Mutating a minibinder against a head-tail adaptor protein

The target is the head-tail adaptor protein from Conchiformibius.

Target sequence: MEKTMLHAGNLSCRIEIHRQTESEDAAGATVQDWAVFLRLWASIHHVRQTGGVESIQAGKLAESPRLTVRVRFTEKINHGMRVHYRGERYNILTVQPDYLKREYTELLCEKTE

Starting binder sequence: PPPPPAEEEEEEEEGLPPAALLLSDEDIIEIAKAAGLSAEYDRIWDSGDARAYRRFRRRLVRRANA

A model of the two together, with the target as the first chain:
Amino acid sequence: MEKTMLHAGNLSCRIEIHRQTESEDAAGATVQDWAVFLRLWASIHHVRQTGGVESIQAGKLAESPRLTVRVRFTEKINHGMRVHYRGERYNILTVQPDYLKREYTELLCEKTE
Amino acid sequence: PPPPPAEEEEEEEEGLPPAALLLSDEDIIEIAKAAGLSAEYDRIWDSGDARAYRRFRRRLVRRANA
């Protein structure tokens, strides 16, 4: 596996990128709706949270899980969008297109409620 | 157990032009729409069959270059 051409073998998960759209209600007020913007094939990796979830003393629940999402190179994704994966919704914390090789864009995502 | 098709873990994509390999998924969706193949794409999407999608990509890339 030393040959790392852009191949789709690692892009086996399906995600949707959702974005806000503006519309007006009958009173002319601006409302924000979420709409599917892109359907992408992706590689998904769970970000390992080393140090454990030590919430017993703080009474705090575990942090939202984070995912690293890799998709084919695109410049159409920004921080105001969301990733939907397996029925779960994730905020996009960082967007890193690989402008040098132009093979992938990587997203750091955090599950939202 | 099914026979192991171990020799195909990598696609034979080295023969394709680099630009054709780099088409975005949204480009593929638009090409499929223009070709009247949106239903086939949707079926592949709904199935989650990434190998079928890679074959579909190659088919559409070849069509776009024709």
């Amino acid at each position: 596996m030393e040959k790392t051409m852009l191949h789709a073998g690692n892009l086996s998960c399906r995600i949707e990128i959702h974005r806000q759209t503006e519309s007006e209600d009958a009173a002319g007020a601006t409302v924000q709706d979420w709409a599917v913007f892109l359907r992408l094939w992706a590689s998904i990796h769970h970000v390992r949270q080393t140090g454990g979830v030590e919430s017993i003393q703080a009474g705090k629940l575990a942090e939202s899980p984070r995912l690293t999402v890799r998709v084919r190179f695109t410049e159409k994704i920004n921080h105001g969008m969301r990733v939907h994966y397996r029925g779960e919704r994730y905020n996009i914390l960082t967007v890193q297109p690989d402008y040098l090789k132009r093979e992938y864009t990587e997203l750091l995502c955090e599950k939202t409620e | 157990p099914p026979p192991p098709p171990a020799e195909e873990e990598e696609e034979e994509e080295e023969g394709l032009p680099p630009a054709a390999l780099l088409l975005s998924d949204e480009d593929i969706i638009e090409i499929a729409k223009a070709a009247g193949l949106s239903a086939e794409y949707d079926r592949i999407w709904d199935s989650g069959d990434a190998r079928a999608y890679r074959r579909f990509r190659r088919r559409l890339v070849r069509r776009a270059n024709a």

Every structure here, and every gain, loss or tie in binding, is a computational estimate rather than a measurement.

When I44R/R54F/R57M was modeled in the binder, the complex with the target was destabilized. In the baseline, here the starting design, I44 in the third helix packed against the target's W41, whereas arginine found no steady partner. In the fourth helix, F54 reached beyond the target's A8 to L6, H7, W41 and R72, while M57 left R72 and only grazed L6. The binder shifted, and its D25 lost a hydrogen bond to the backbone of target W41. The aromatic ring's wider reach apparently did not make up for these losses.

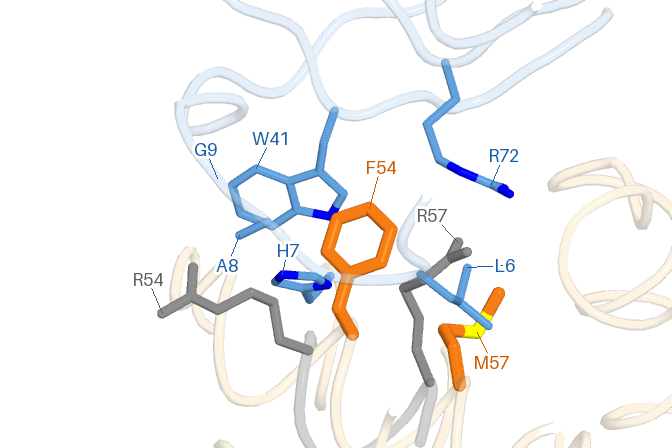
R54F and R57M near target L6, A8, W41 and R72, with old side chains in gray, new ones in orange and target residues in blue. Each close-up shows one of several predicted models, with close polar atoms joined by dashes; the discussion ignores those that don't recur across predictions.

The D25E/W45V/R54A variant was predicted to leave the binder far less able to bind the target, and it yielded no reliable pose. D25, in the second helix, had packed on the target's L40, hydrogen-bonded to the W41 backbone and formed a salt bridge with R72. W45, in the third, had lain across target R14, R39, L40 and W41. Glutamate keeps aspartate's charge but holds it farther out, and valine cannot cover the area of a tryptophan, so either could have been costly.

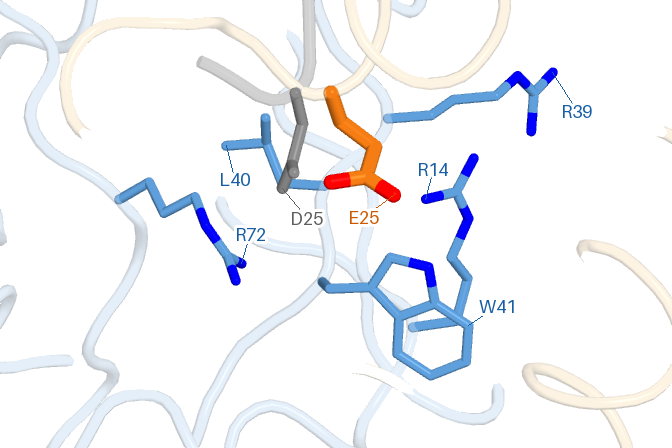
D25E with target R14, R39, L40, W41 and R72.

The computed effect of E9D/E14S/D42G on binding was strongly negative, and the binder could not be placed with confidence. Neither glutamate had held a steady target contact, but D42 had formed a salt bridge with the target's R39. Glycine removes that charge and also tends to loosen a helix, making D42G the likeliest cause, though it was not tested alone.

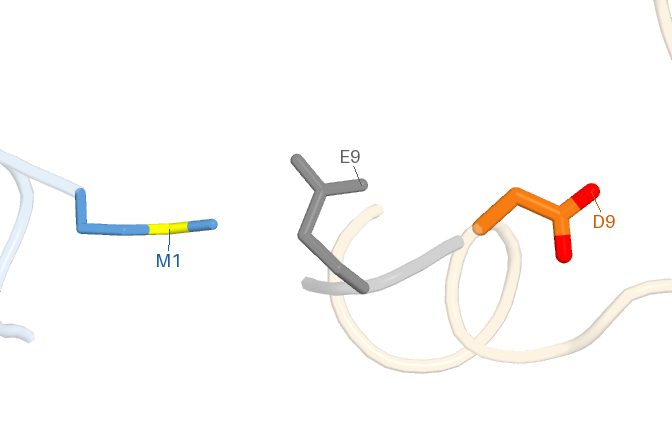
E9D laid onto the baseline pose, with target M1.

D42Y/D46E/R57N was predicted to weaken binding greatly, again leaving the pose uncertain. Tyrosine removed the acid that had paired with target R39. D46 had hydrogen-bonded to target R14 through its own backbone, something glutamate could in principle still do. Asparagine shortened position 57, which had packed against target R72 despite their shared positive charge. The recurring loss of the acid at 42 suggested that it mattered.

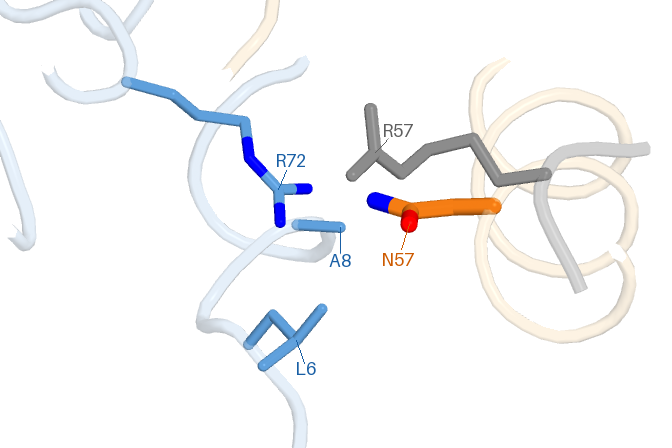
R57N with target L6, A8 and R72.

Following L21F/D25S/R54K, predicted binding was sharply reduced. The binder's loop residue L21 had only brushed target M5 and L6, and neither F21 nor K54 made a lasting contact. S25 still packed on target L40, but traded the R72 salt bridge and the W41 hydrogen bond for hydrogen bonds to the backbones of R72 and F73. In the shifted pose, the binder's E26 also lost its packing on target L38 and its salt bridge with K76. A neutral hydroxyl seemed unable to anchor the helix where the carboxylate had.

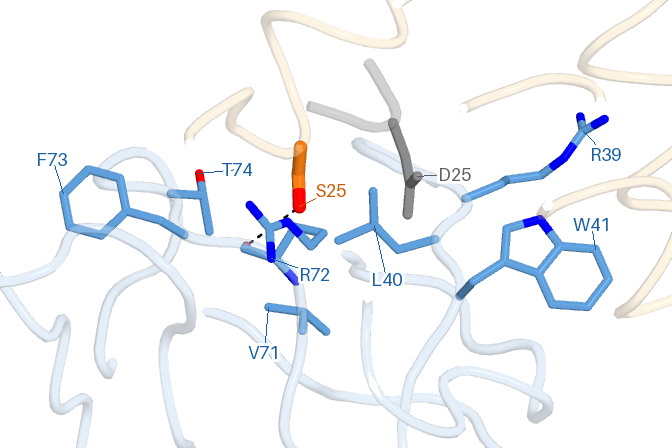
D25S with target L40, W41, R72 and F73.

From what the model said, W45E/G48V/A50L/Y53V likely diminished binding severely, and no dependable pose emerged. All of these binder positions had lain near the target's W41: W45 and Y53 packed against it, A50 touched both it and S12, and G48 skimmed it from a loop. Shrinking the aromatics while enlarging the small residues probably spoiled the fit around that tryptophan.

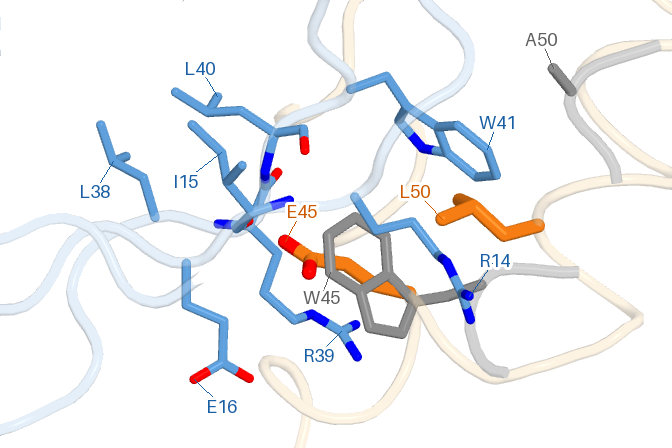
W45E and A50L laid onto the baseline pose, with target R14, R39, L40 and W41.

When E13D/E26R/R57L was modeled, the complex was heavily destabilized. E26, in the second helix, had packed on target L38 and K76 and paired with the lysine's charge. Arginine put a positive charge in its place and held no steady contact, plausibly because it was repelled. D13 and L57 made only glancing contacts, with target N10 and R72 respectively. The binder moved, losing both the hydrogen bond from D25 to target W41 and the salt bridge from D42 to target R39.

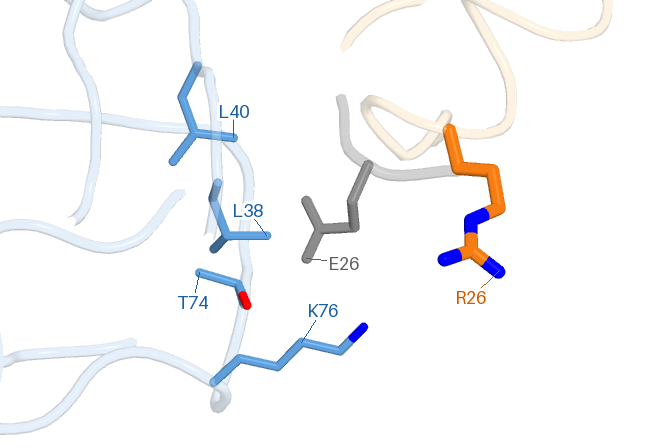
E26R with target L38, L40, T74 and K76.

The E10D/E14D/E26G/R54L variant was expected to be much less able to bind, and its placement was unresolved. Of the residues replaced, only E26 and R54 had engaged the target steadily, the latter by packing on A8. Glycine left no side chain to meet target L38 or K76. Glycine and aspartate are also poorer helix formers than glutamate, so the binder's own structure may have suffered.

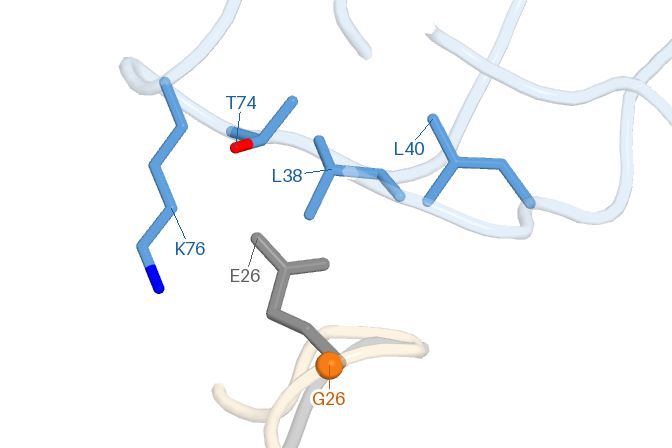
E26G laid onto the baseline pose, with target L38, L40, T74 and K76.

The predicted effect of E13D/E14A/E26D was about neutral, and the baseline stayed as it was. Positions 13 and 14, in the first helix, had no steady target contact before or after. D26 no longer packed against target K76 but kept the salt bridge to it and the packing on L38. The binder's L22 and D25 also gained packing on target R102 and W41, respectively. A shorter acid appeared sufficient at 26.

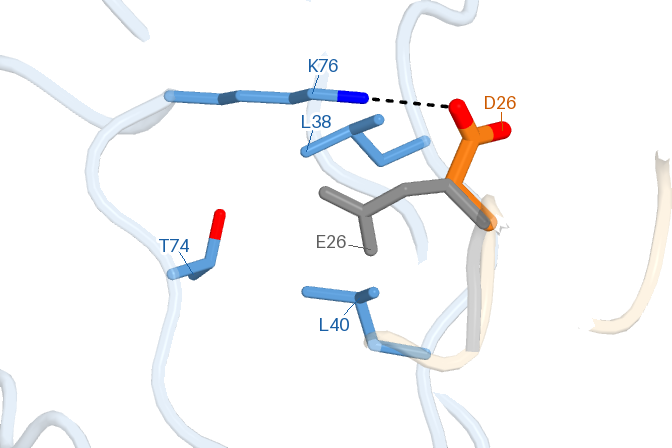
E26D with target L38, L40, T74 and K76.

E13Y/D25L/Y53F/R54F weakened predicted binding drastically, with no trustworthy pose to inspect. Leucine resembles aspartate in shape, but it can neither pair with target R72 nor accept a hydrogen bond from the W41 backbone. Y53F was milder, keeping the ring that had packed on W41, while positions 13 and 54 had contributed little contact. D25L was the natural suspect.

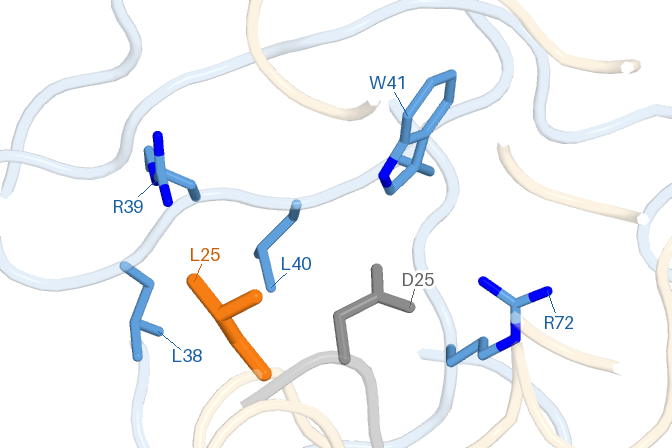
D25L laid onto the baseline pose, with target R39, L40, W41 and R72.

Following D25T/E26S/R57K, modeled binding was greatly reduced. T25 behaved much as serine had, staying on target L40 and bonding to the backbones of R72 and F73 without a salt bridge. S26 hydrogen-bonded to target T74 and packed on K76, while K57 kept a like charge near R72 but lost the packing. As the pose shifted, the binder's E30 picked up a salt bridge with K76, but I44 and A50 came off the target's W41.

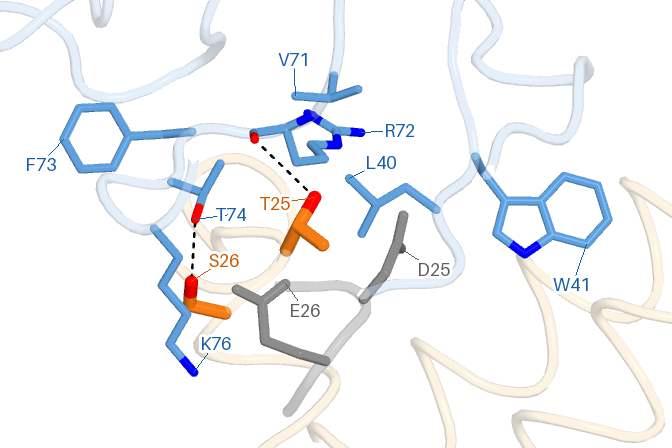
D25T and E26S with target L40, W41, R72, F73, T74 and K76.

According to the model, E14R/L21I/E26S likely had little effect on binding, and it was not carried forward. The binder's R14 and I21 made no steady contacts. S26 gave up the salt bridge and packing of the glutamate but hydrogen-bonded to target K76, and D25 gained packing on target W41. Position 26 could apparently manage without a negative charge, which pointed to D25T or R57K as the larger problem in the previous variant.

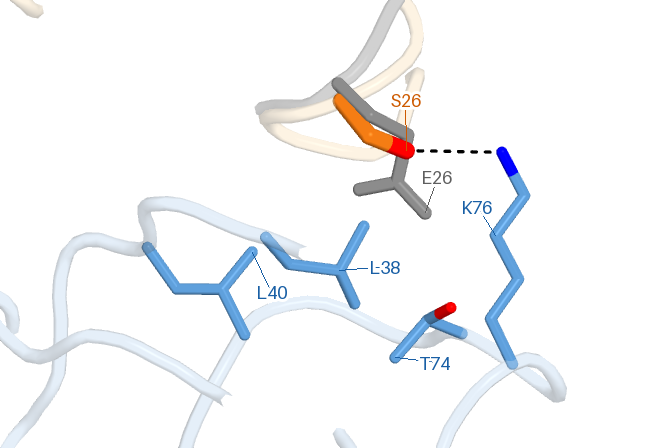
E26S with target L38, L40, T74 and K76.

When L23A/I29H/D42I/S47A was modeled, the complex was destabilized. The new alanines kept the faint contacts of their predecessors, with target R72 for position 23 and target R14 for position 47. H29 lost isoleucine's light touch on target R39, and I42 lost the salt bridge to it. The binder's I44 also slipped off target W41. Taking the acidic partner away from R39 again seemed the best explanation.

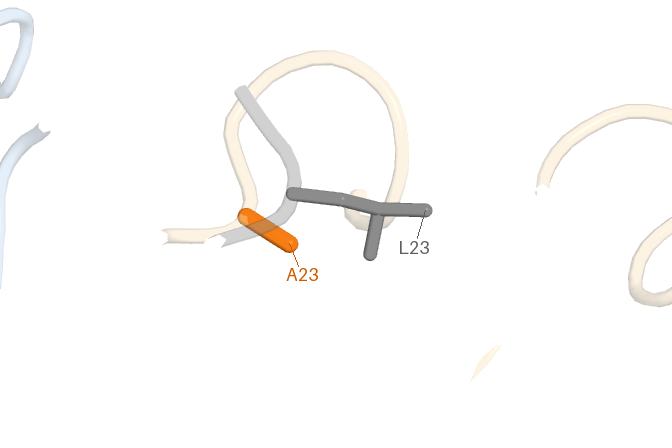
L23A, with no target residue close enough to be drawn.

The D25M/G48S/Y53L/R57K variant was predicted to be far less able to bind, and the model did not settle on a pose. Methionine offered no charge for target R72, leucine removed the ring beside target W41, and serine added a side chain to the loop next to it. The blame could not be divided among the mutations, but every variant that replaced D25 had now done badly.

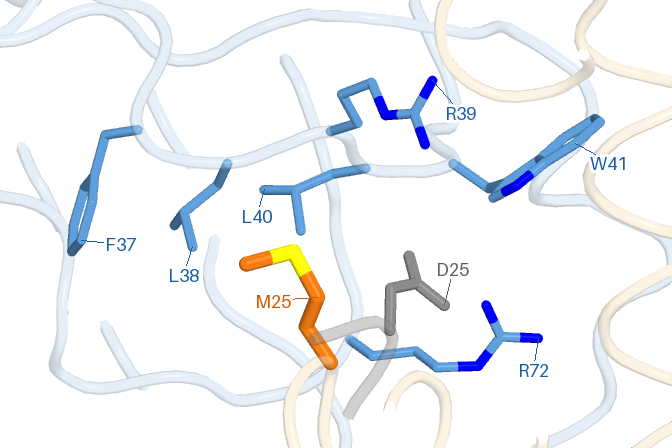
D25M laid onto the baseline pose, with target R39, L40, W41 and R72.

The computed effect of E10A/L22R/I29E/D46K on binding was positive, and this variant became the baseline. L22 had packed on target L6 from a loop, whereas R22 packed on target E103 and formed a salt bridge with it. In the second helix, E29 turned a marginal contact with target R39 into a salt bridge, joining D42 at that arginine. K46 kept its backbone hydrogen bond to target R14 despite the reversed charge, and A10 made no steady contact. The new charge pairs probably drove the gain, although neither was isolated. The binder's I44 lost its packing on target W41 here too, so that contact seemed dispensable.

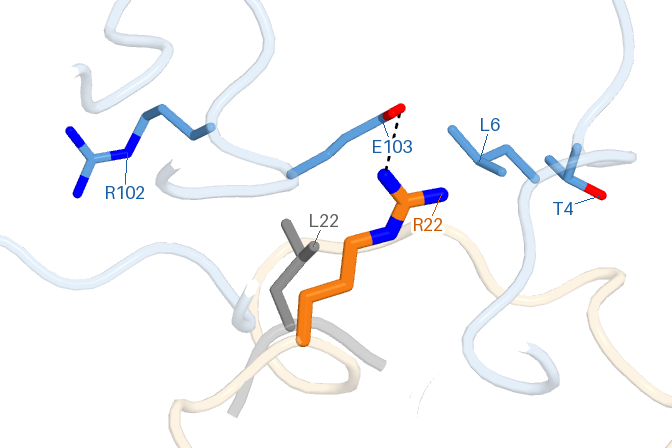
L22R with target T4, L6, R102 and E103.

P1G/S24A/D42E, added to that baseline, was predicted to strengthen binding further and was kept. G1, like the proline, had no steady target contact, and A24 grazed target R72, F73 and T74 just as serine had. E42 preserved the salt bridge with target R39, unlike the earlier replacements there, none of which was acidic. The pose shifted, but the contacts at the mutated positions did not explain the improvement.

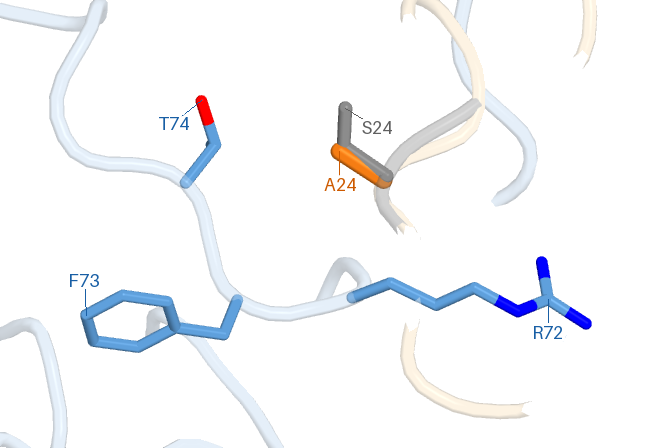
S24A with target R72, F73 and T74.

That last variant was the best overall. It carried P1G/E10A/L22R/S24A/I29E/D42E/D46K, had a confidently modeled interface and was predicted to bind far better than the starting design.

Final binder sequence: GPPPPAEEEAEEEEGLPPAALRLADEDIEEIAKAAGLSAEYERIWKSGDARAYRRFRRRLVRRANA

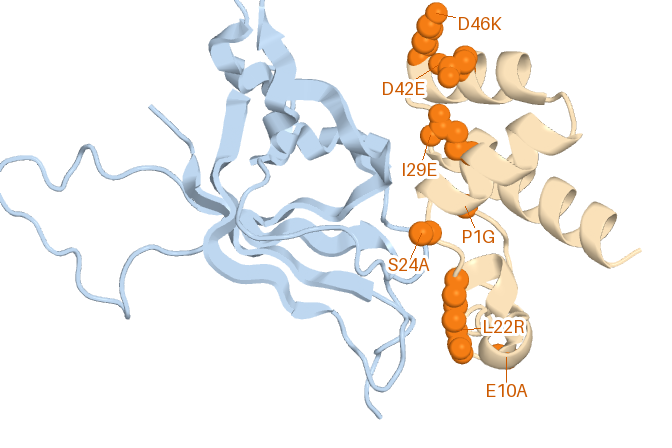
The final complex, with the target in pale blue, the binder in pale orange and side chains that differ from the start as orange spheres.

Against this target, the predictions favored a binder that packs around the strand residues R39, L40 and W41 and brings acids to the arginines R39 and R72. On the binder, that meant aspartate at 25, reaching both R72 and the W41 backbone, and acids at 29 and 42 for R39. It also meant tryptophan at 45, with a small A50 and an aromatic Y53 against the target's W41, though these were only ever changed alongside other residues.

There was more freedom at binder position 26, where glutamate, aspartate or serine could face target K76, and at 46, which bonded through its backbone. Arginine at 22 suited the target's E103, although only its packing persisted in the final pose. The predictions argued against replacing D25, even with glutamate, dropping the acid at 42, putting arginine or glycine at 26, or trading the aromatics around target W41 for smaller side chains.